Nanobody mutations against an archaeal response regulator

The target is a two-component system response regulator from a Thermoplasmatota archaeon.

Target sequence: MKKIIAVDDELDLLFTIKKVIEYSNDDYKVTTIDSGKKLFQQLKKETPDLILLDIMMPVENGWEIHKKIKSTPEWSRIPIIFISSVVDDTSKRTAREMGDDYLEKPFTFDDLNTKIKNVLNKIK

Starting nanobody, numbered sequentially along the chain: QVQLVESGGGLVQPRGSLRLSCAASGFTDGAPIMSWYRQAPGKEREMVSTIFKLINGTNYSDSVKGRFTISRDNAKNTVYLHMNSLKPEDTAVYYCNAMDPDEDPWGQGTQVTVSS

The predicted pose of the binder on its target:
Amino acid sequence: MKKIIAVDDELDLLFTIKKVIEYSNDDYKVTTIDSGKKLFQQLKKETPDLILLDIMMPVENGWEIHKKIKSTPEWSRIPIIFISSVVDDTSKRTAREMGDDYLEKPFTFDDLNTKIKNVLNKIK
Amino acid sequence: QVQLVESGGGLVQPRGSLRLSCAASGFTDGAPIMSWYRQAPGKEREMVSTIFKLINGTNYSDSVKGRFTISRDNAKNTVYLHMNSLKPEDTAVYYCNAMDPDEDPWGQGTQVTVSS
């Protein structure tokens, strides 16, 4: 069982992401979370195998959340895939320089599942 | 409350075509996931095709890829299944399904029969 957390403030998108991932692989379990506060509460309980992290969220954006995760030794090895509707090359380069991945909205069913499989297969 | 009404089923000859429609009502902004399923006599209900509101692309079962096309008309809140190159094994009751976080309604189904 691979445990995935999806973080985004768009509840219908979170629902869609959960259904797409779990339909494609019954060894994956997705927990949907709609804020940084709830994410950190969840991380204190259990460490996931992967975080899907929206960049553009109210209160605390995905870059701020990412910085907190990477600066915390217990969480710094958790792989992160950023999800964003921002298309500029600087955002994509920044994600790669941090050793994480990037998925541009709107994405396809196949793109999401391929990115997840690639990241989870590299862990080990 | 969400209600789904399928239409467009009927009797068709092999290699023929049909278009099924699923009219959805009761959604404020349309369901994020819409699917067609089918159930042949003596078989379990199986997914045929799925279309998404918030991500790009569609999904098809292997048995219908290249022959069936799912589409949606957001203005009419209607999902279509365009079935081409029909075969006797496509004979089934076809069901429309809509999913959002709160509801997972099903339509009553429409019969498609492909004669041999």

Every structure and binding outcome here is a computational prediction, not a measurement.

Binder Ile55, in CDR2, packs against target Thr16, Phe107 and Phe109. What does Ile55Thr do?

Result: It is predicted to be damaging, and no reliable pose emerges. Smaller, polar threonine probably suits this aromatic patch poorly. The starting design remains the running best.

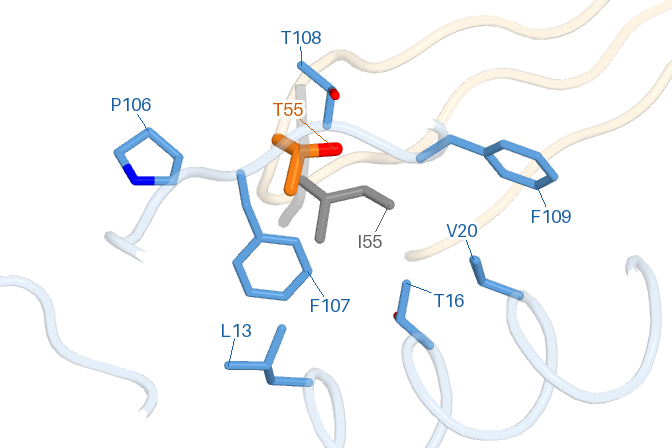
Ile55Thr laid onto the earlier pose near target Thr16, Phe107 and Phe109, with the old side chain gray, the new one orange and target residues blue. Each close-up shows one of several predicted models, with close polar atoms joined by dashes; only those that persist from model to model count as bonds in the text.

In CDR3, Met99 rests on target Phe15. How does Met99Glu fare?

Result: A predicted gain makes this the running best. Glutamate keeps the Phe15 contact and forms a salt bridge with target Lys19, while binder Lys53 pairs with target Asp12. Complementary charge likely explains the benefit.

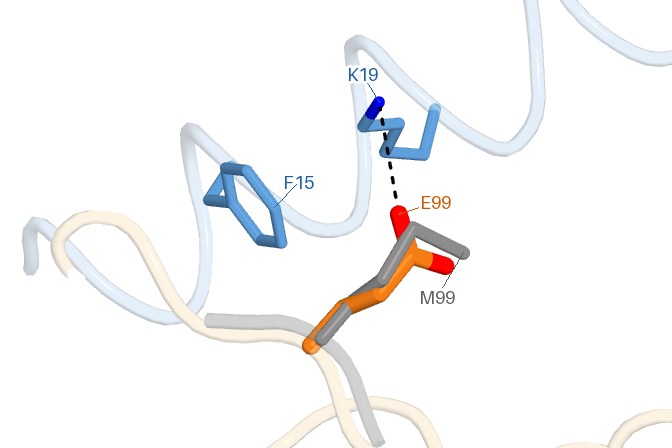
Met99Glu with target Phe15 and Lys19.

Ile55 lies against target Thr16, Phe107 and Phe109, and Pro101 against target Phe15. What follows from Ile55Leu + Pro101Ile?

Result: The pair is computed to be strongly unfavorable, with no dependable pose. Both positions stay hydrophobic, so shape or loop stiffness may matter, but neither mutation can be blamed alone.

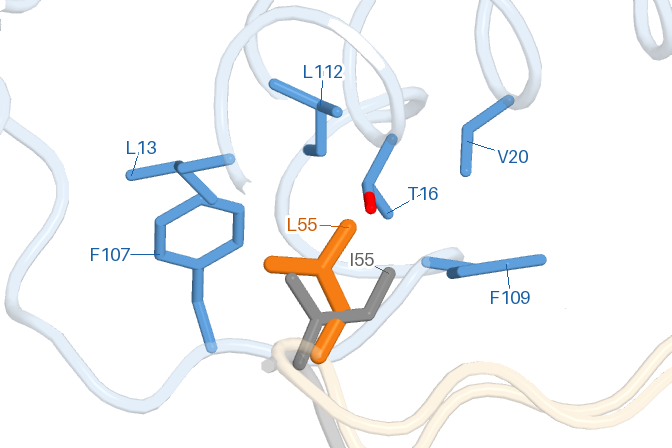
Ile55Leu near target Thr16, Phe107 and Phe109.

Phe52, in CDR2, contacts target Thr16, Val20 and Phe109. What about Phe52Tyr?

Result: It is predicted to be neutral and is not carried forward. Tyrosine keeps Thr16 and Val20 but loses Phe109. Binder Ile55 gains Val20, and the Lys53 salt bridge disappears. The hydroxyl seems to bring no net benefit.

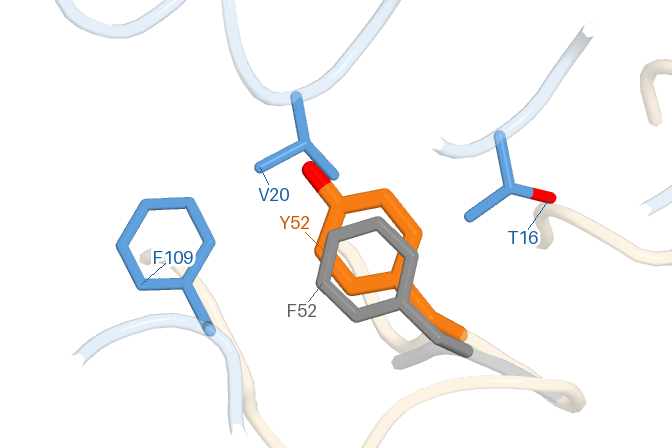
Phe52Tyr with target Thr16, Val20 and Phe109.

Glu99 touches target Phe15 and pairs with Lys19. How does Glu99Val compare?

Result: The predicted loss is large, and the binder's placement becomes uncertain. Valine has neither glutamate's charge nor the reach of the original methionine, and both may count.

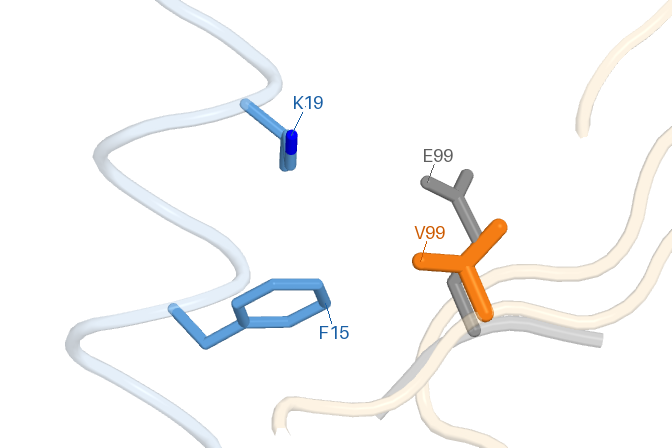
Glu99Val near target Phe15 and Lys19.

Leu54, in CDR2, sits against target Asp12 and Leu13. What is the effect of Leu54Lys?

Result: It is predicted to be deleterious, so leucine stays. Lysine keeps both contacts and adds a salt bridge to target Glu10, while binder Pro32 gains target Phe15. These additions may not repay the cost of partly burying a charge.

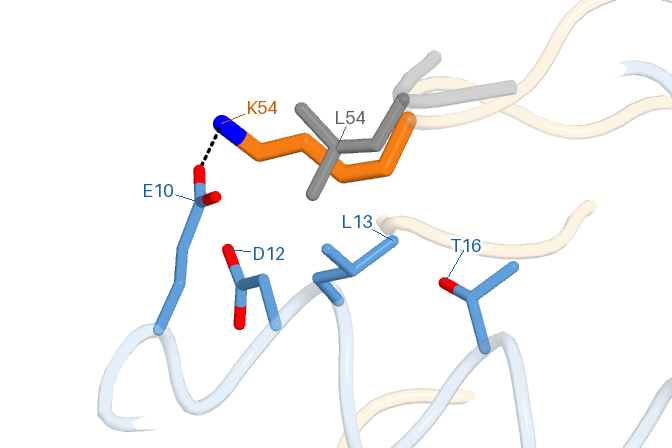
Leu54Lys with target Glu10, Asp12 and Leu13.

With leucine still on target Asp12 and Leu13, what does Leu54Asn do?

Result: This variant is also computed to be unfavorable. Asparagine touches the same residues, so the contacts do not explain the loss. Its outline resembles leucine's, which suggests that nonpolar character matters.

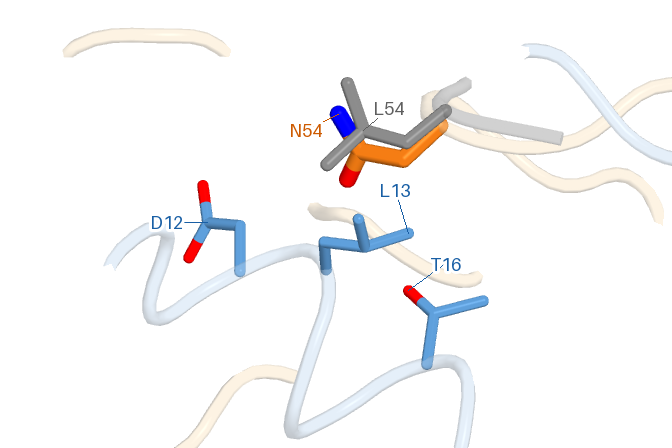
Leu54Asn with target Asp12, Leu13 and Thr16.

Leu54Ile puts an isomer in leucine's place beside target Asp12 and Leu13. How does it fare?

Result: It is predicted to be severely damaging, yielding no trustworthy pose. Hydrophobicity alone seems insufficient. Isoleucine branches at the beta carbon, next to the backbone, and may distort the loop.

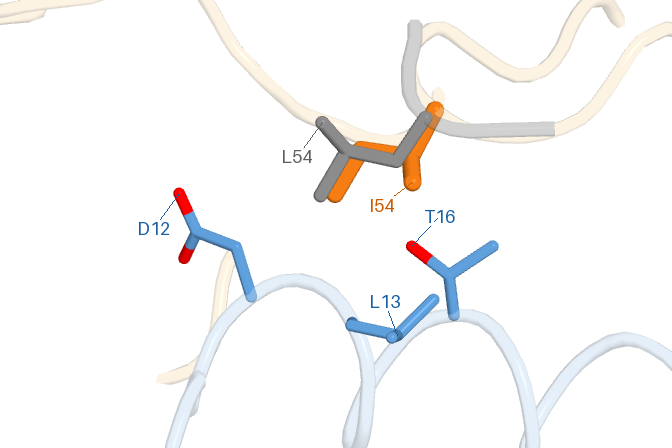
Leu54Ile near target Asp12, Leu13 and Thr16.

In CDR1, Pro32 touches target Asp12. What does Pro32Leu change?

Result: It is predicted to be advantageous and joins the running best. Leucine keeps Asp12 and reaches target Phe15, plausibly covering more of the ring. The binder's Lys53 salt bridge is lost, so it appears dispensable.

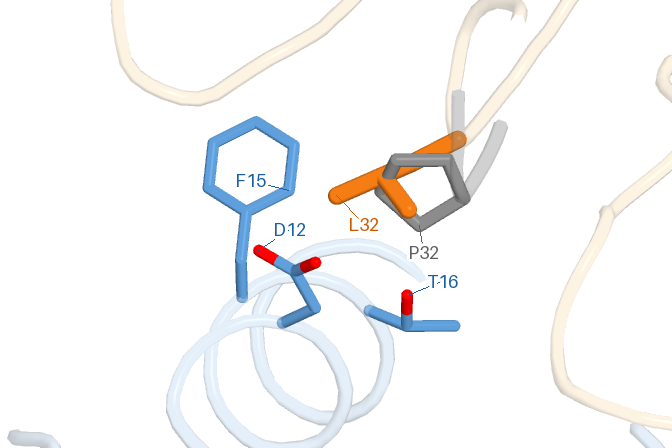
Pro32Leu with target Asp12, Phe15 and Thr16.

Leu54 meets target Asp12 and Leu13, while Pro101 meets target Phe15. What comes of Leu54Gly + Pro101Lys?

Result: A large predicted loss, without a credible pose. Each mutation removes nonpolar packing and could loosen a loop, but their effects cannot be separated.

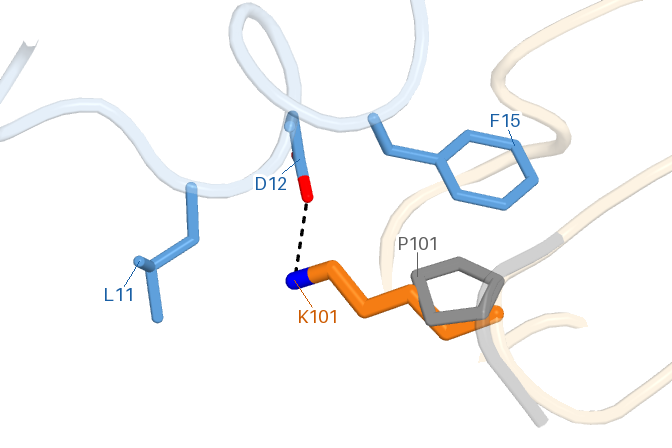
Pro101Lys near target Leu11, Asp12 and Phe15.

Leu32 contacts target Asp12 and Phe15. Asn56, in CDR2, touches target Thr108 and makes backbone hydrogen bonds with Phe107 and Phe109. How does Leu32Phe + Asn56Tyr compare?

Result: The combination is computed to be highly unfavorable. Binder Phe32 keeps only Asp12, while Tyr56 retains the old contacts and adds target Pro106. Losing the packing on Phe15 may contribute, though either ring could be responsible.

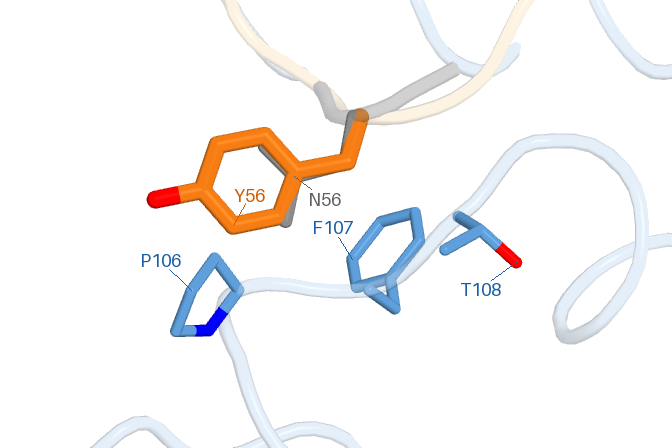
Asn56Tyr with target Pro106, Phe107 and Thr108.

Glu99 now hydrogen-bonds to target Tyr23, besides engaging Phe15 and Lys19. What happens with Glu99Gly?

Result: It is predicted to be strongly deleterious. Glycine only grazes Tyr23, although binder Thr50 gains contact with that ring. As with valine, the likely problem is lost reach and charge.

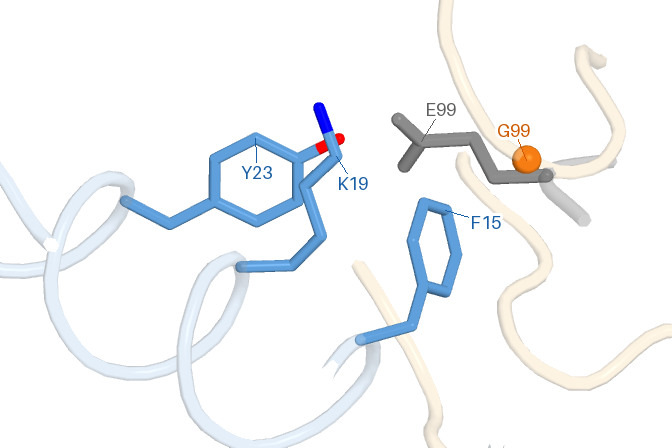
Glu99Gly with target Phe15, Lys19 and Tyr23.

Asn59, in CDR2, leans on target Phe109. What does Asn59Gly do?

Result: The prediction is a loss, and asparagine stays. Glycine makes no lasting target contact. Binder Thr50 and Phe52 pick up target Tyr23 and Thr16 respectively, apparently too little to offset the missing packing on Phe109.

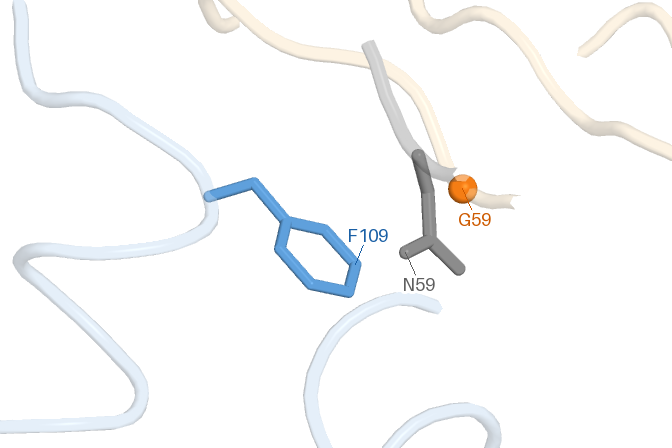
Asn59Gly near target Phe109.

Leu54 still rests on target Asp12 and Leu13. How does Leu54Thr perform?

Result: It is predicted to be very damaging. Threonine keeps both contacts and hydrogen-bonds to target Thr16, which binder Phe52 also touches. The contacts do not account for the loss, but threonine shares isoleucine's beta branch, supporting the idea of a poor local fit.

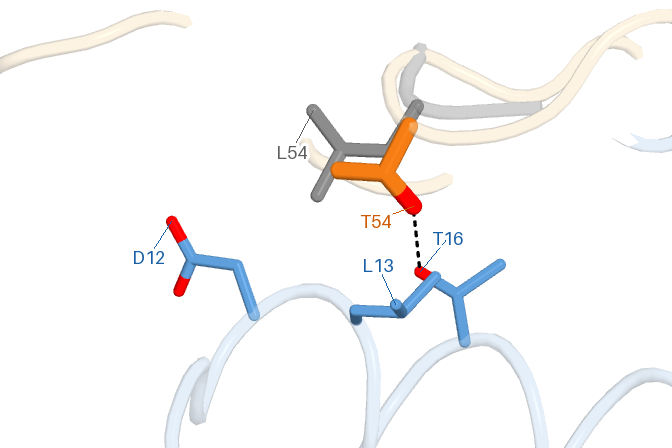
Leu54Thr with target Asp12, Leu13 and Thr16.

Leu54Tyr replaces that same leucine, beside target Asp12 and Leu13, with a ring. What is the outcome?

Result: Another large predicted loss. Tyrosine keeps only Asp12, while binder Phe52 gains target Thr16 and binder Ile55 gains target Ile17 and Thr108. The bulky ring may force the loop to settle less favorably.

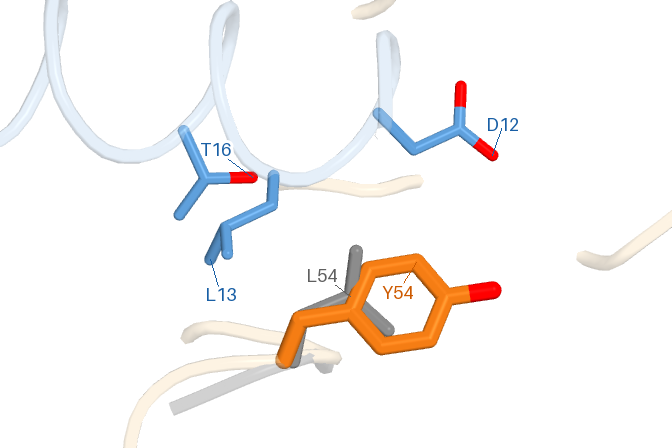
Leu54Tyr with target Asp12, Leu13 and Thr16.

Asn56 touches target Thr108 and bonds through its backbone to Phe107 and Phe109. What does Asn56Pro do?

Result: It is predicted to be beneficial and becomes the running best. Proline, which has no backbone NH, keeps only the Phe109 bond. Binder Phe52 gains target Lys19 and Tyr23, and binder Thr50 gains Tyr23, while Leu54 leaves target Leu13. Proline may stiffen CDR2 in a shape that fits the target helix better.

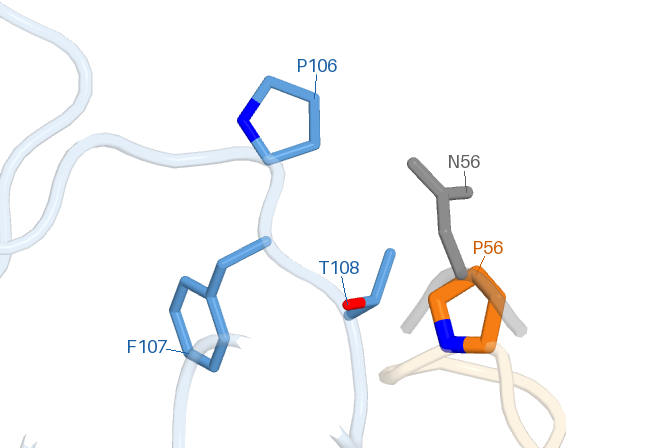
Asn56Pro with target Pro106, Phe107 and Thr108.

In CDR1, Gly30 has no stable target contact, and Ile33 packs against target Phe15 and Lys19. What follows from Gly30Pro + Ile33Val?

Result: The pair is computed to be favorable and is kept. Pro30 makes no steady contact either, and Val33 retains only Lys19. Binder Phe52, Pro56 and Glu99 gain packing on target Thr16, Thr108 and Tyr23 respectively, while Leu54 loses a contact with Thr16. A stiffer loop or a trimmed side chain could help, but neither mutation is tested alone.

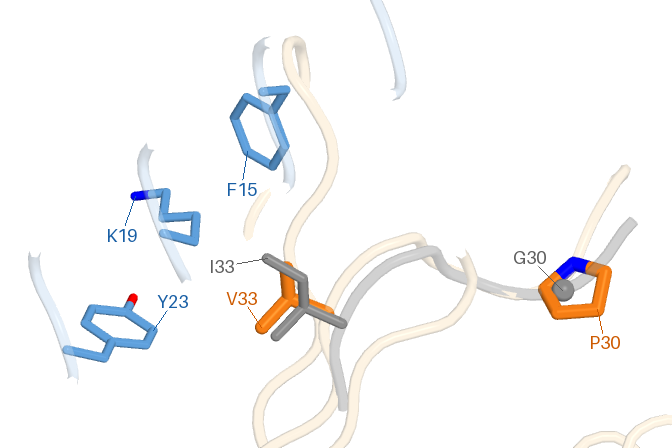
Ile33Val + Gly30Pro with target Phe15, Lys19 and Tyr23.

The overall best carries Gly30Pro + Pro32Leu + Ile33Val + Asn56Pro + Met99Glu. It has a confidently modelled interface and a large predicted gain over the start.

Final sequence: QVQLVESGGGLVQPRGSLRLSCAASGFTDPALVMSWYRQAPGKEREMVSTIFKLIPGTNYSDSVKGRFTISRDNAKNTVYLHMNSLKPEDTAVYYCNAEDPDEDPWGQGTQVTVSS

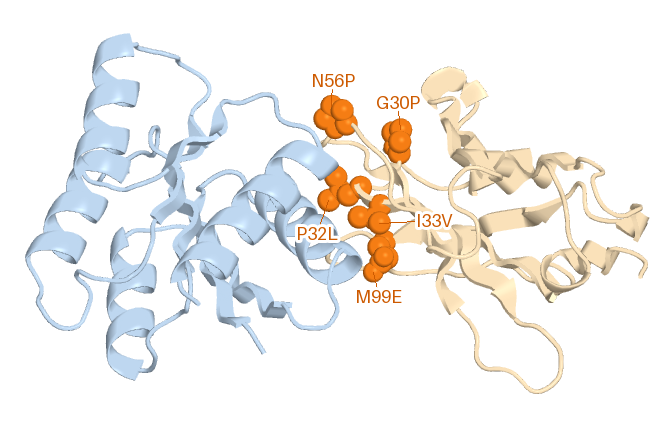
The final complex, with the target pale blue, the binder pale orange and side chains that differ from the start as orange spheres.

The predictions favor a binder that covers the target's helical face from Asp12 to Tyr23 and the neighboring Phe107 to Phe109. Binder Ile55 and an aromatic residue at 52 supply the hydrophobic center around target Thr16, Val20 and Phe109, with Pro56 and Asn59 also engaging Phe109. Target Phe15 suits nonpolar cover from binder Leu32 and Pro101. Binder position 99 does best with glutamate, which reaches Phe15, pairs with Lys19 and hydrogen-bonds to Tyr23. Position 54 favors leucine over every replacement tried.

The predictions argue against threonine at binder position 55, short side chains at 99, glycine at 59, and polar, beta-branched or aromatic residues at 54. Against this target, an added salt bridge or hydrogen bond does not appear to compensate for a side chain that fits poorly.